# Side-chain swaps in a nanobody directed at ribosomal protein uL18

The target is the bacterial large ribosomal subunit protein uL18: MGKRTPRELRLRRHNRIRKRVFGTPERPRLNVFRSHVHIYAQVIDDTVGHTLVAASTNEKGWSGSPELTKTQEAALVGKLIAERALQAGITKVVFDRGGYKYHGRVKALAEAAREAGLNF

The starting binder is a 120-residue nanobody (VHH): EVQLVESGGGLVQPGGSLTLSCAASGFTVSNHMVAWYRQAPGKKRELVAGIFSDGFKVYDDSVKGRFTISRDNAKNSVYLQMNSLRAEDTAVYYCARVDTEFFSYKADVWGQGTLVTVSS

Predicted starting complex, target first:
């Protein structure tokens, strides 16, 4: 059985140095990013640097409604990222809160993703 | 004809409880997102709680832990259990069918509303 490729070894060193959560094909990384206006979720395979599924309040099909708060929108993005992940055959992730504290919009997204069936 | 009829509003003391009911006709509640909104005098209408066709629930932060939305498919009805009521919960409460296409989350059918007054 062969050794890991040079690319895989570089990725492992990079992630070890940064002390970041690392996503694999078996358990990809659920990453969260937020701006003042929007929230973004991505499920990422770090071994190849690919985003497998994504969801955000900034995606082209997102209309939203004025009756929703930012926390409610975050919960809906969490539901959506979980649904897209499950449809792509991804059931388990490792959560990366993107340097944000686990509260508010980040917490709402994560809890909704778990409730919608994503394991982490 | 698509209709939503609310009931259960009334006058209650702070700390008290009420159950609001929403009876639907002309569509099946389990096939749609159905939600409770409220509008206090001089304020914008806001989403209080919603239940999706798959059973996923969303709440306004101000009511989390105090209000519970539920659905009885046999009675084609949606309920809002309101506990630990506060003066700021005073509003007309509306049941609505919510369009989720294109992530719009906009109500397309409204009930007549039921008044909840929380007063000492």
């Amino acid at each position: 059985m062969g050794k890991r490729t040079p690319r895989e070894l570089r990725l492992r060193r990079h992630n070890r140095i940064r002390k970041r959560v690392f996503g694999t094909p078996e358990r990809p990384r659920l990453n969260v990013f937020r701006s003042h206006v929007h929230i973004y979720a991505q499920v990422i395979d770090d071994t190849v640097g690919h985003t497998l599924v994504a969801a955000s309040t900034n995606e082209k099909g997102w209309s939203g409604s004025p009756e929703l708060t930012k926390t409610q929108e975050a919960a809906l993005v969490g539901k959506l990222i979980a649904e897209r992940a499950l449809q792509a055959g991804i059931t388990k992730v490792v959560f990366d809160r993107g340097g944000y504290k686990y509260h508010g919009r980040v917490k709402a997204l994560a809890e909704a993703a778990r409730e919608a069936g994503l394991n982490f | 004809e698509v209709q939503l009829v609310e009931s259960g509003g009334g006058l209650v003391q702070p700390g008290g409880s009420l159950t609001l009911s929403c009876a639907a006709s002309g569509f099946t509640v389990s096939n749609h997102m159905v939600a409770w909104y409220r509008q206090a005098p001089g304020k914008k209408r806001e989403l209080v709680a919603g239940i999706f066709s798959d059973g996923f629930k969303v709440y306004d932060d101000s009511v989390k832990g105090r209000f519970t939305i539920s659905r009885d498919n046999a009675k084609n009805s949606v309920y809002l259990q309101m506990n630990s009521l506060r003066a700021e919960d005073t509003a007309v409460y509306y049941c609505a069918r919510v369009d989720t296409e294109f992530f719009s989350y906009k109500a397309d059918v409204w009930g007549q509303g039921t008044l909840v007054t929380v007063s000492s």

The site on the target comprises a loop running from Glu59 to Thr69, the helix that follows it from Thr71 to Arg84, and a second helical stretch bearing Ala112, Glu115 and Ala116. Residues are numbered sequentially along each chain, without an antibody numbering scheme. All structures, and every gain, loss or lack of change described here, are computed rather than measured. Each variant is made from the running best and compared with it. At first this is the starting design, which has no reliably predicted position on the target.

1. Tyrosine 105 to phenylalanine removes a hydroxyl from the binder's third complementarity-determining region (CDR3). With the starting pose uncertain, the tyrosine has no assignable partners. The swap is predicted to impair binding. The variant cannot be placed reliably either, so no contact explains the loss.

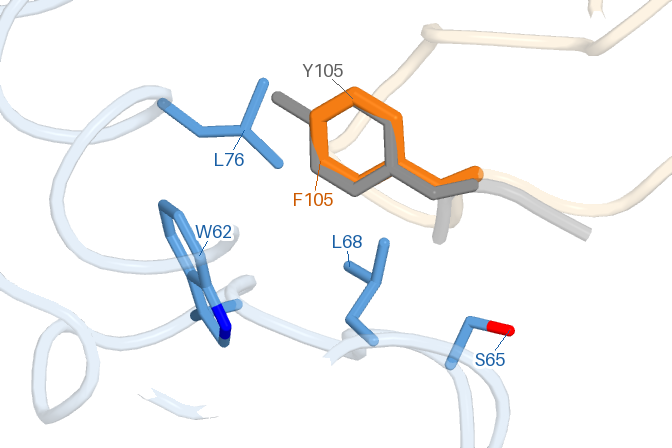
Tyrosine 105 (gray) to phenylalanine (orange), with target Trp62, Ser65, Leu68 and Leu76 in blue. Dashes in these pictures mark polar contacts in a single prediction; the text follows the consensus of the predictions, so the two can differ.

2. Phenylalanine 56 to tryptophan enlarges an aromatic side chain in CDR2 whose contacts are likewise undefined. The predicted effect is neutral, and the swap is not kept. The new Trp56 does have a modelled position, against target Ala75, Lys79, Ala112, Glu115 and Ala116. This helical surface seems able to accommodate a large ring, although that brings no clear advantage here.

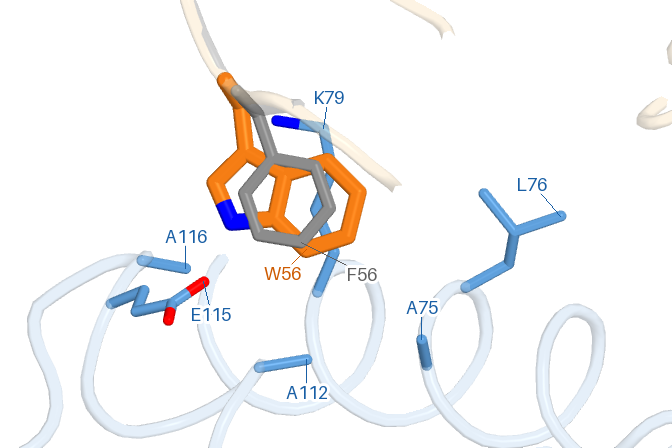
Phenylalanine 56 to tryptophan, with target Ala75, Lys79, Ala112, Glu115 and Ala116.

3. Tyrosine 105 to arginine replaces the CDR3 ring, still without known partners, with a flexible, positively charged chain. This variant is predicted to bind worse. Its placement remains uncertain, so the effect of losing the ring cannot be separated from that of adding the charge.

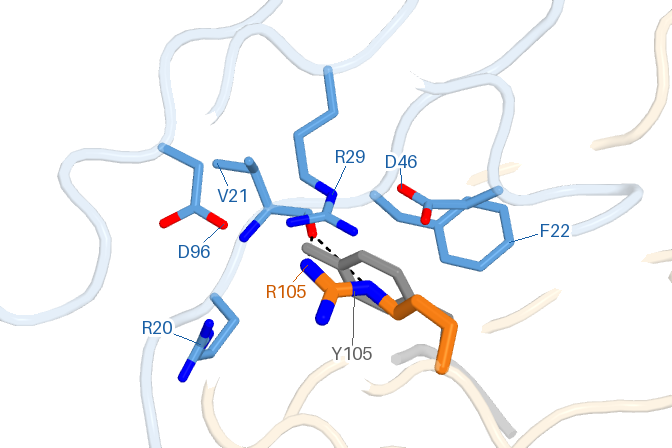
Tyrosine 105 to arginine, with the old binder laid onto the new pose near target Arg20, Phe22, Asp46 and Asp96.

4. Serine 104 to tyrosine puts a bulky ring in place of a small polar CDR3 residue with no established contacts. The swap is computed to be unfavorable. No dependable arrangement of the complex emerges, and the cause is left open.

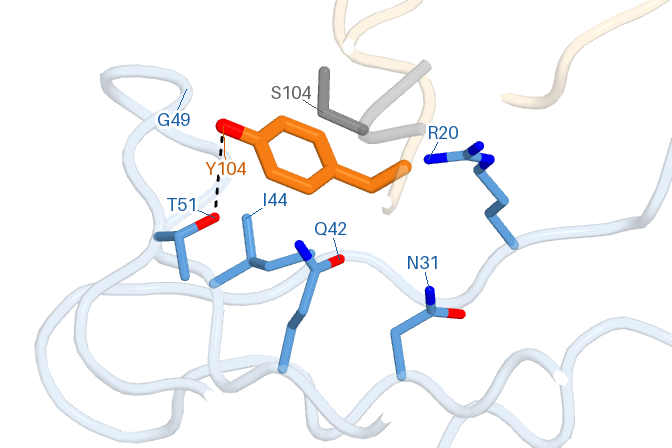
Serine 104 to tyrosine, with the old binder laid onto the new pose near target Arg20, Asn31, Gln42 and Ile44.

5. Phenylalanine 56 to leucine keeps this CDR2 position hydrophobic but trades its ring, whose partners are unresolved, for a smaller branched chain. The predicted effect is negative. There are no trustworthy contacts to inspect, though the contrast with tryptophan suggests that a broad aromatic surface is useful here.

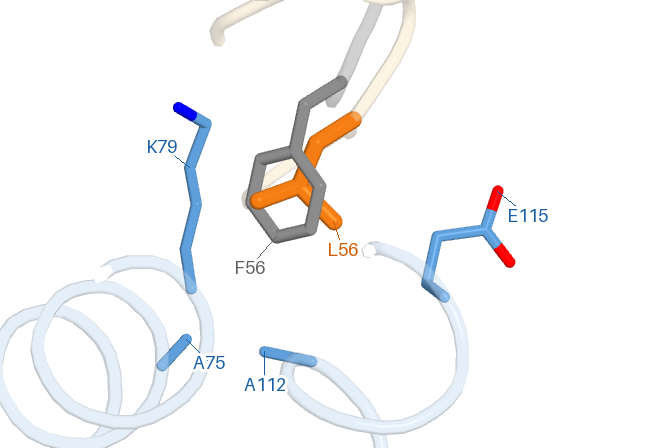
Phenylalanine 56 to leucine, with target Ala75, Lys79, Ala112 and Glu115.

6. Aspartate 54 to tyrosine exchanges a short acidic CDR2 side chain, as yet without a defined partner, for a large neutral one. The swap is predicted to impair binding. The pose is again too uncertain to supply a reason, and the starting design remains the running best.

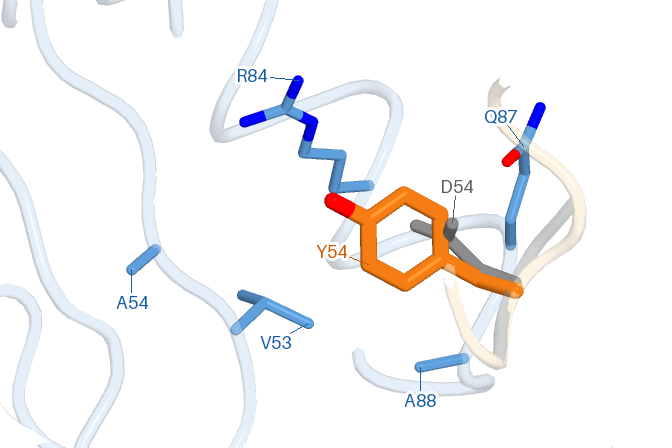
Aspartate 54 to tyrosine, with the old binder laid onto the new pose near target Val53, Ala54, Arg84 and Gln87.

7. Phenylalanine 103 to leucine shrinks a hydrophobic CDR3 residue that has no assignable contacts. The variant is predicted to bind far better and becomes the running best. In a now well-defined complex, Leu103 nestles against target Glu59, Trp62 and Leu80, while its backbone forms hydrogen bonds with the backbones of target Ser63 and Gly64. Leucine probably fits between loop and helix where the rigid ring does not, letting the two main chains come close enough to pair.

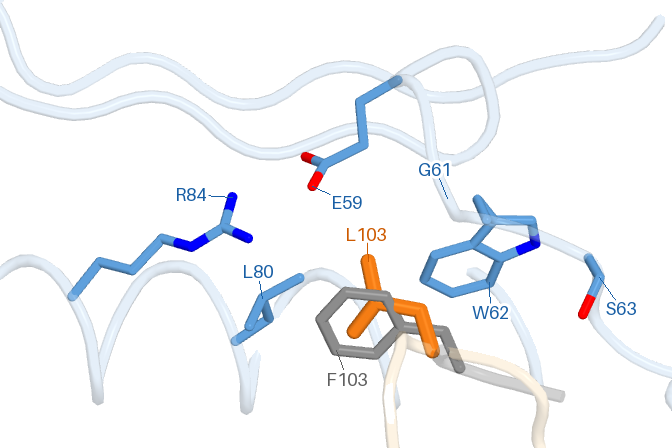
Phenylalanine 103 to leucine, with target Glu59, Trp62, Ser63 and Leu80.

8. Tyrosine 105 to phenylalanine is now made alongside Leu103. Here the tyrosine lies against target Trp62, Gly64 and Leu76, and its backbone forms a hydrogen bond to target Ser65. The swap is computed to be strongly unfavorable, and the binder loses its defined position. The hydroxyl appears to matter, since nothing else is removed. The contacts do not show why, because phenylalanine could in principle supply both the ring and the backbone bond.

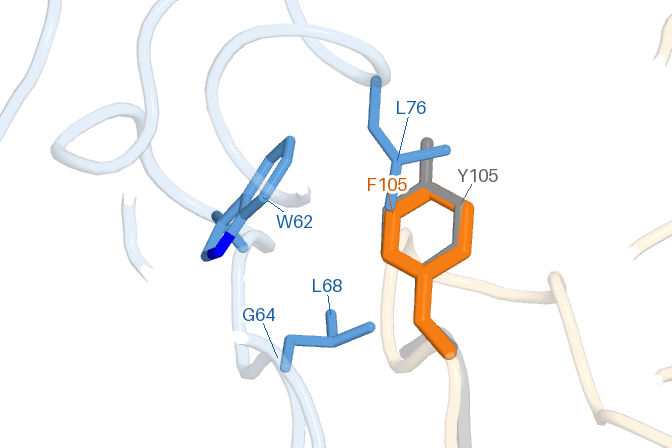
Tyrosine 105 to phenylalanine, with target Trp62, Gly64, Leu68 and Leu76.

9. Lysine 106 to asparagine shortens and neutralizes a CDR3 residue that only grazes target Ser63, Gly64 and Ser65. The predicted effect is negative. Asn106 makes similarly faint contact with target Gly64, Ser65 and Pro66, but binder Leu103 no longer rests on target Glu59, and binder Ser104 loses its main-chain hydrogen bond with target Gly64. The cost may therefore be indirect, with lysine helping to keep its neighbors aligned on the target loop.

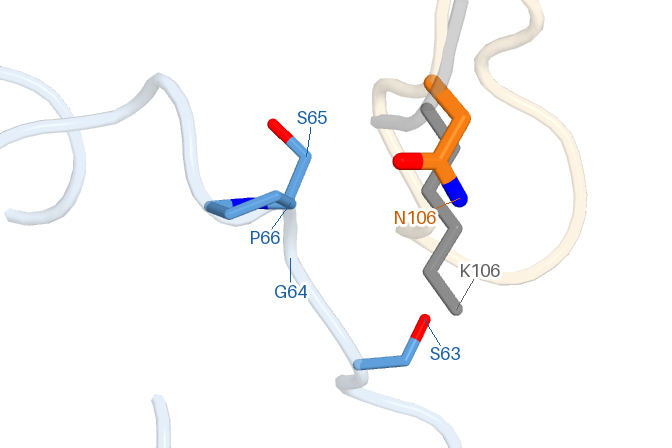
Lysine 106 to asparagine, with target Ser63, Gly64, Ser65 and Pro66.

10. Phenylalanine 52 to asparagine introduces a small amide where a CDR2 ring covers target Leu76 and Lys79. This variant is predicted to bind far worse and can no longer be placed with confidence. The target leucine and the hydrocarbon stem of the lysine form a nonpolar patch, which a short polar side chain is probably ill suited to cover.

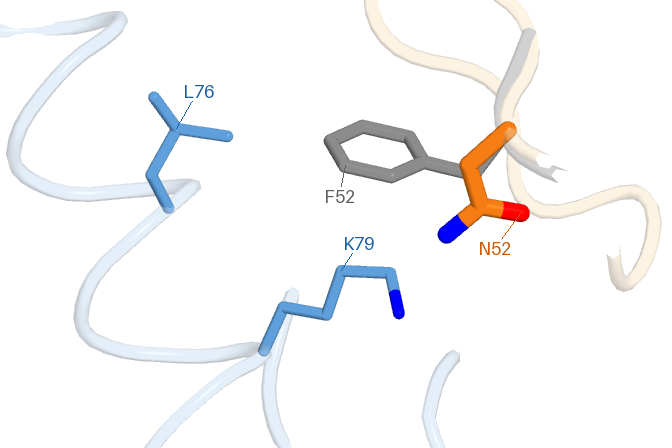
Phenylalanine 52 to asparagine, with the variant laid onto the earlier pose beside target Leu76 and Lys79.

11. Phenylalanine 102 to histidine places a smaller, more polar ring at a CDR3 position that brushes target Gly61 and Trp62. The swap is predicted to improve binding and joins Leu103 in the running best. His102 retains only a light contact with target Gly61, so no new interaction accounts for the gain. A position at the rim of the interface may simply suit a side chain that is more comfortable in water.

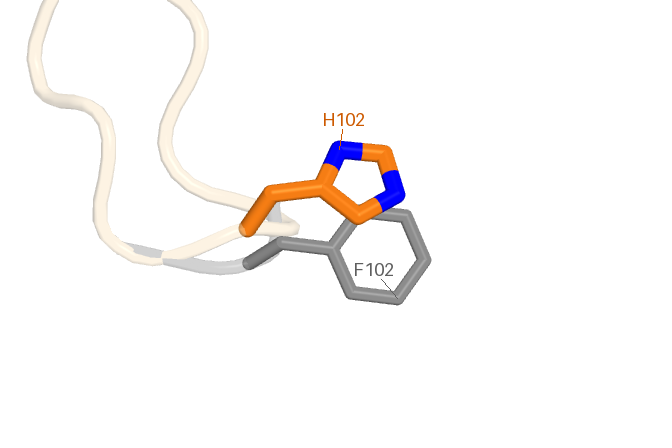
Phenylalanine 102 to histidine, with no target residue close enough to be drawn.

12. Tyrosine 105 to isoleucine substitutes a branched aliphatic chain for the ring that now rests on target Trp62 and Leu76, at a residue whose backbone bonds to target Ser65. The predicted effect is strongly negative, and the pose becomes uncertain. Hydrophobicity alone seems insufficient here, as isoleucine offers neither the flat face nor the polar tip of tyrosine.

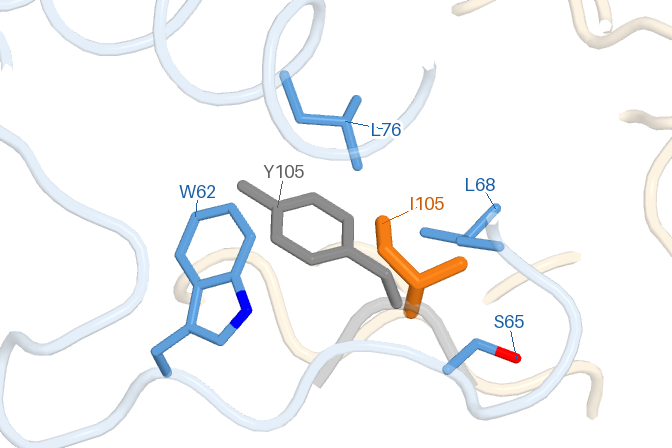
Tyrosine 105 to isoleucine, with target Trp62, Ser65, Leu68 and Leu76.

13. Aspartate 54 to tyrosine is repeated in the running best, where the aspartate forms a salt bridge with target Lys79 and also lies near the like charge of target Glu83. The swap is computed to be highly unfavorable, leaving no dependable pose. Losing the salt bridge probably outweighs any relief from repulsion, although the bulk of tyrosine may also contribute.

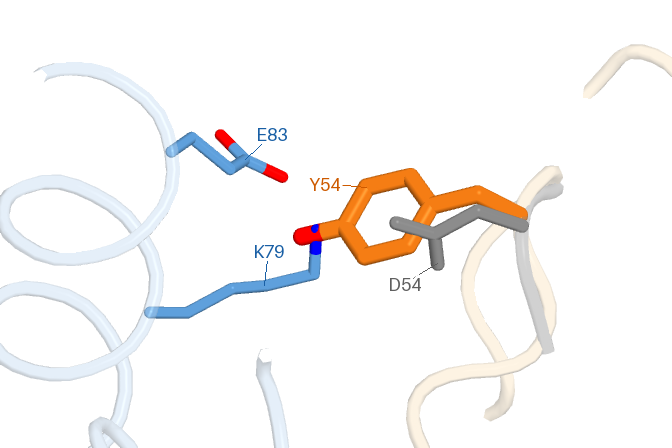
Aspartate 54 to tyrosine, with the variant laid onto the earlier pose beside target Lys79 and Glu83.

14. Phenylalanine 56 to isoleucine alters the CDR2 residue that now spans target Lys79, Ala112, Glu115 and Ala116. The swap is predicted to impair binding severely. Ile56 still meets target Lys79 and Ala116 but no longer reaches Ala112 or Glu115. Together with the earlier leucine result, this suggests that bridging the two helical stretches takes the breadth of an aromatic ring.

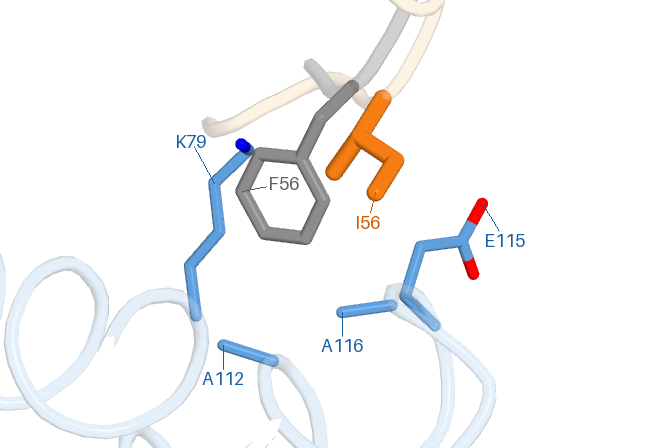
Phenylalanine 56 to isoleucine, with target Lys79, Ala112, Glu115 and Ala116.

15. Tyrosine 105 to valine puts a compact hydrophobic residue in place of the one that contacts target Trp62 and Leu76 and bonds through its backbone to target Ser65. The variant is predicted to bind much worse, and its position on the target is unresolved. Valine is probably too short to replace the ring. Size cannot be the whole explanation, however, because the larger replacements at this position are also unfavorable.

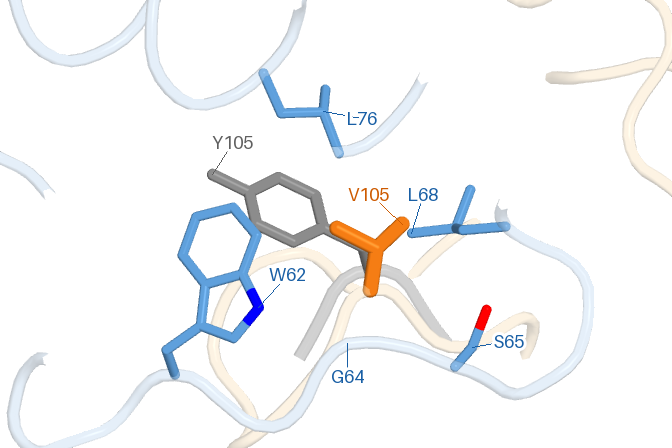
Tyrosine 105 to valine, with the variant laid onto the earlier pose beside target Trp62, Ser65, Leu68 and Leu76.

16. Valine 58 to leucine lengthens a CDR2 side chain that makes no consistent contact with the target. The predicted effect is positive, and the swap is carried forward with His102 and Leu103. Leu58 reaches target Gln72 and Leu76, a turn apart on the same helix. The added length likely closes a gap and extends the nonpolar cover that binder Phe52 and Tyr105 already give to target Leu76.

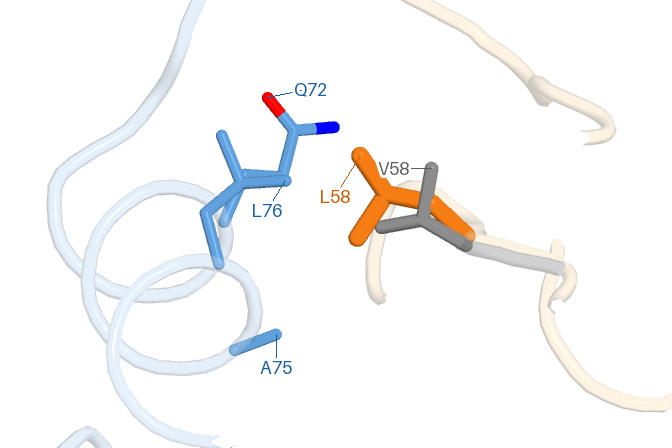
Valine 58 to leucine, with target Gln72, Ala75 and Leu76.

17. Phenylalanine 56 to tryptophan is made again, this time with the phenyl ring seated on target Lys79, Ala112, Glu115 and Ala116. Predicted binding is essentially unchanged, so the running best keeps phenylalanine. Trp56 preserves those contacts, adds target Ala75 and donates a hydrogen bond to the backbone of target Ala112. The backbone of binder Ser104 also gains a bond to target Ser63. These additions yield no net benefit, perhaps because fitting the larger ring and stripping water from it carry a matching cost.

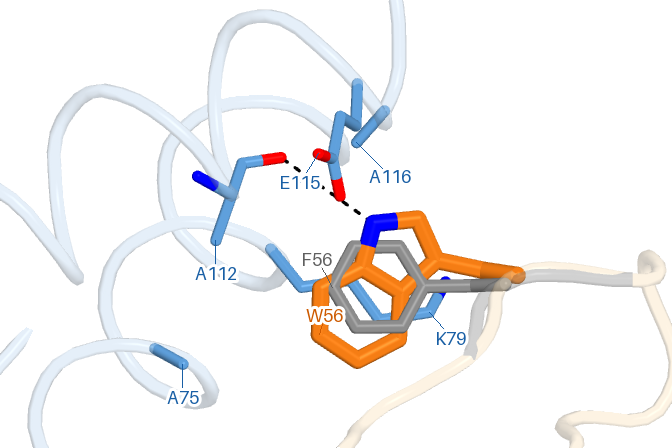
Phenylalanine 56 to tryptophan, with target Ala75, Lys79, Ala112, Glu115 and Ala116.

18. Phenylalanine 52 to leucine replaces the ring over target Leu76 and Lys79 with a smaller nonpolar group. The swap is computed to be unfavorable. Leu52 keeps only target Lys79. In the binder's framework, Arg45 loses its packing against target Glu67, and Leu47 loses both its main-chain bond with that residue and its contact with target Leu68. New backbone hydrogen bonds link binder His102 to target Ser63 and binder Ser104 to target Ser65, but apparently do not compensate. The penalty is milder than with asparagine, consistent with a need for both size and hydrophobicity.

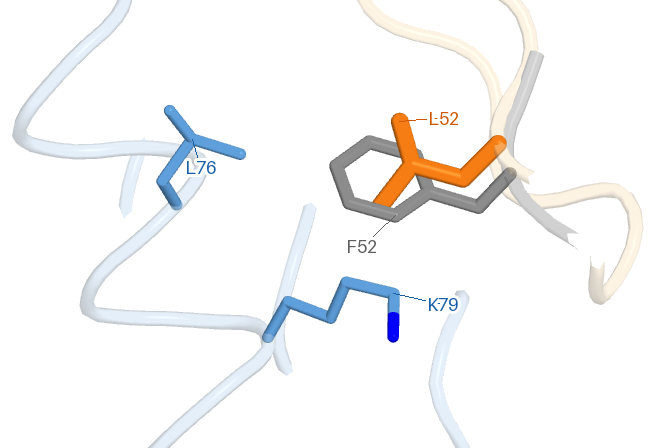
Phenylalanine 52 to leucine, with target Leu76 and Lys79.

The best design overall is variant 16, which carries Leu58, His102 and Leu103: EVQLVESGGGLVQPGGSLTLSCAASGFTVSNHMVAWYRQAPGKKRELVAGIFSDGFKLYDDSVKGRFTISRDNAKNSVYLQMNSLRAEDTAVYYCARVDTEHLSYKADVWGQGTLVTVSS

It is predicted to bind far better than the starting design, and its interface is modelled with confidence.

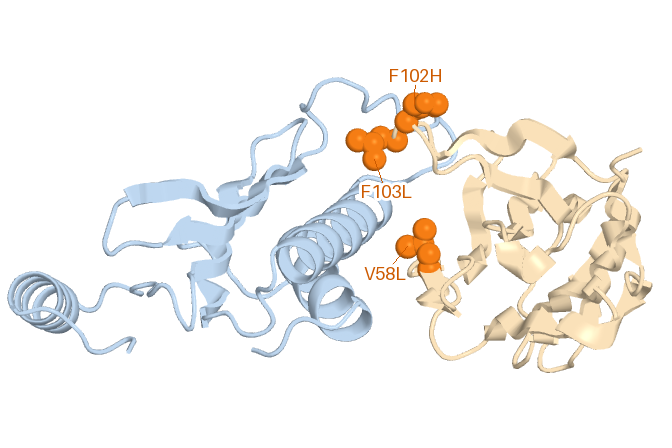
The whole final complex, with the target in pale blue, the binder in pale orange and the side chains that differ from the start as orange spheres.

Along the target loop, the predictions favor a CDR3 that lies close enough to pair backbone with backbone, as binder residues 103 and 104 do with target Ser63 and Gly64. Leucine is much preferred to phenylalanine at binder position 103, beside target Trp62 and Leu80. Position 105 calls for tyrosine, which lies against target Trp62, Leu68 and Leu76 and outperforms every replacement tried. At the margins, histidine is favored over phenylalanine at 102, and lysine over asparagine at 106.

On the helices, the predictions favor a largely hydrophobic CDR2, with phenylalanine at 52, phenylalanine or tryptophan at 56, and leucine at 58 to reach target Gln72 and Leu76. Aspartate at 54 complements target Lys79. The binder's framework also takes part, with Tyr37, Arg45 and Leu47 meeting target Glu67 and Asp60 bonding to target Gln72, although no swap tests these positions. The changes to avoid are smaller, nonaromatic residues at 52 and 56, a bulky neutral ring at 54, and loss of the tyrosine at 105, even of its hydroxyl alone.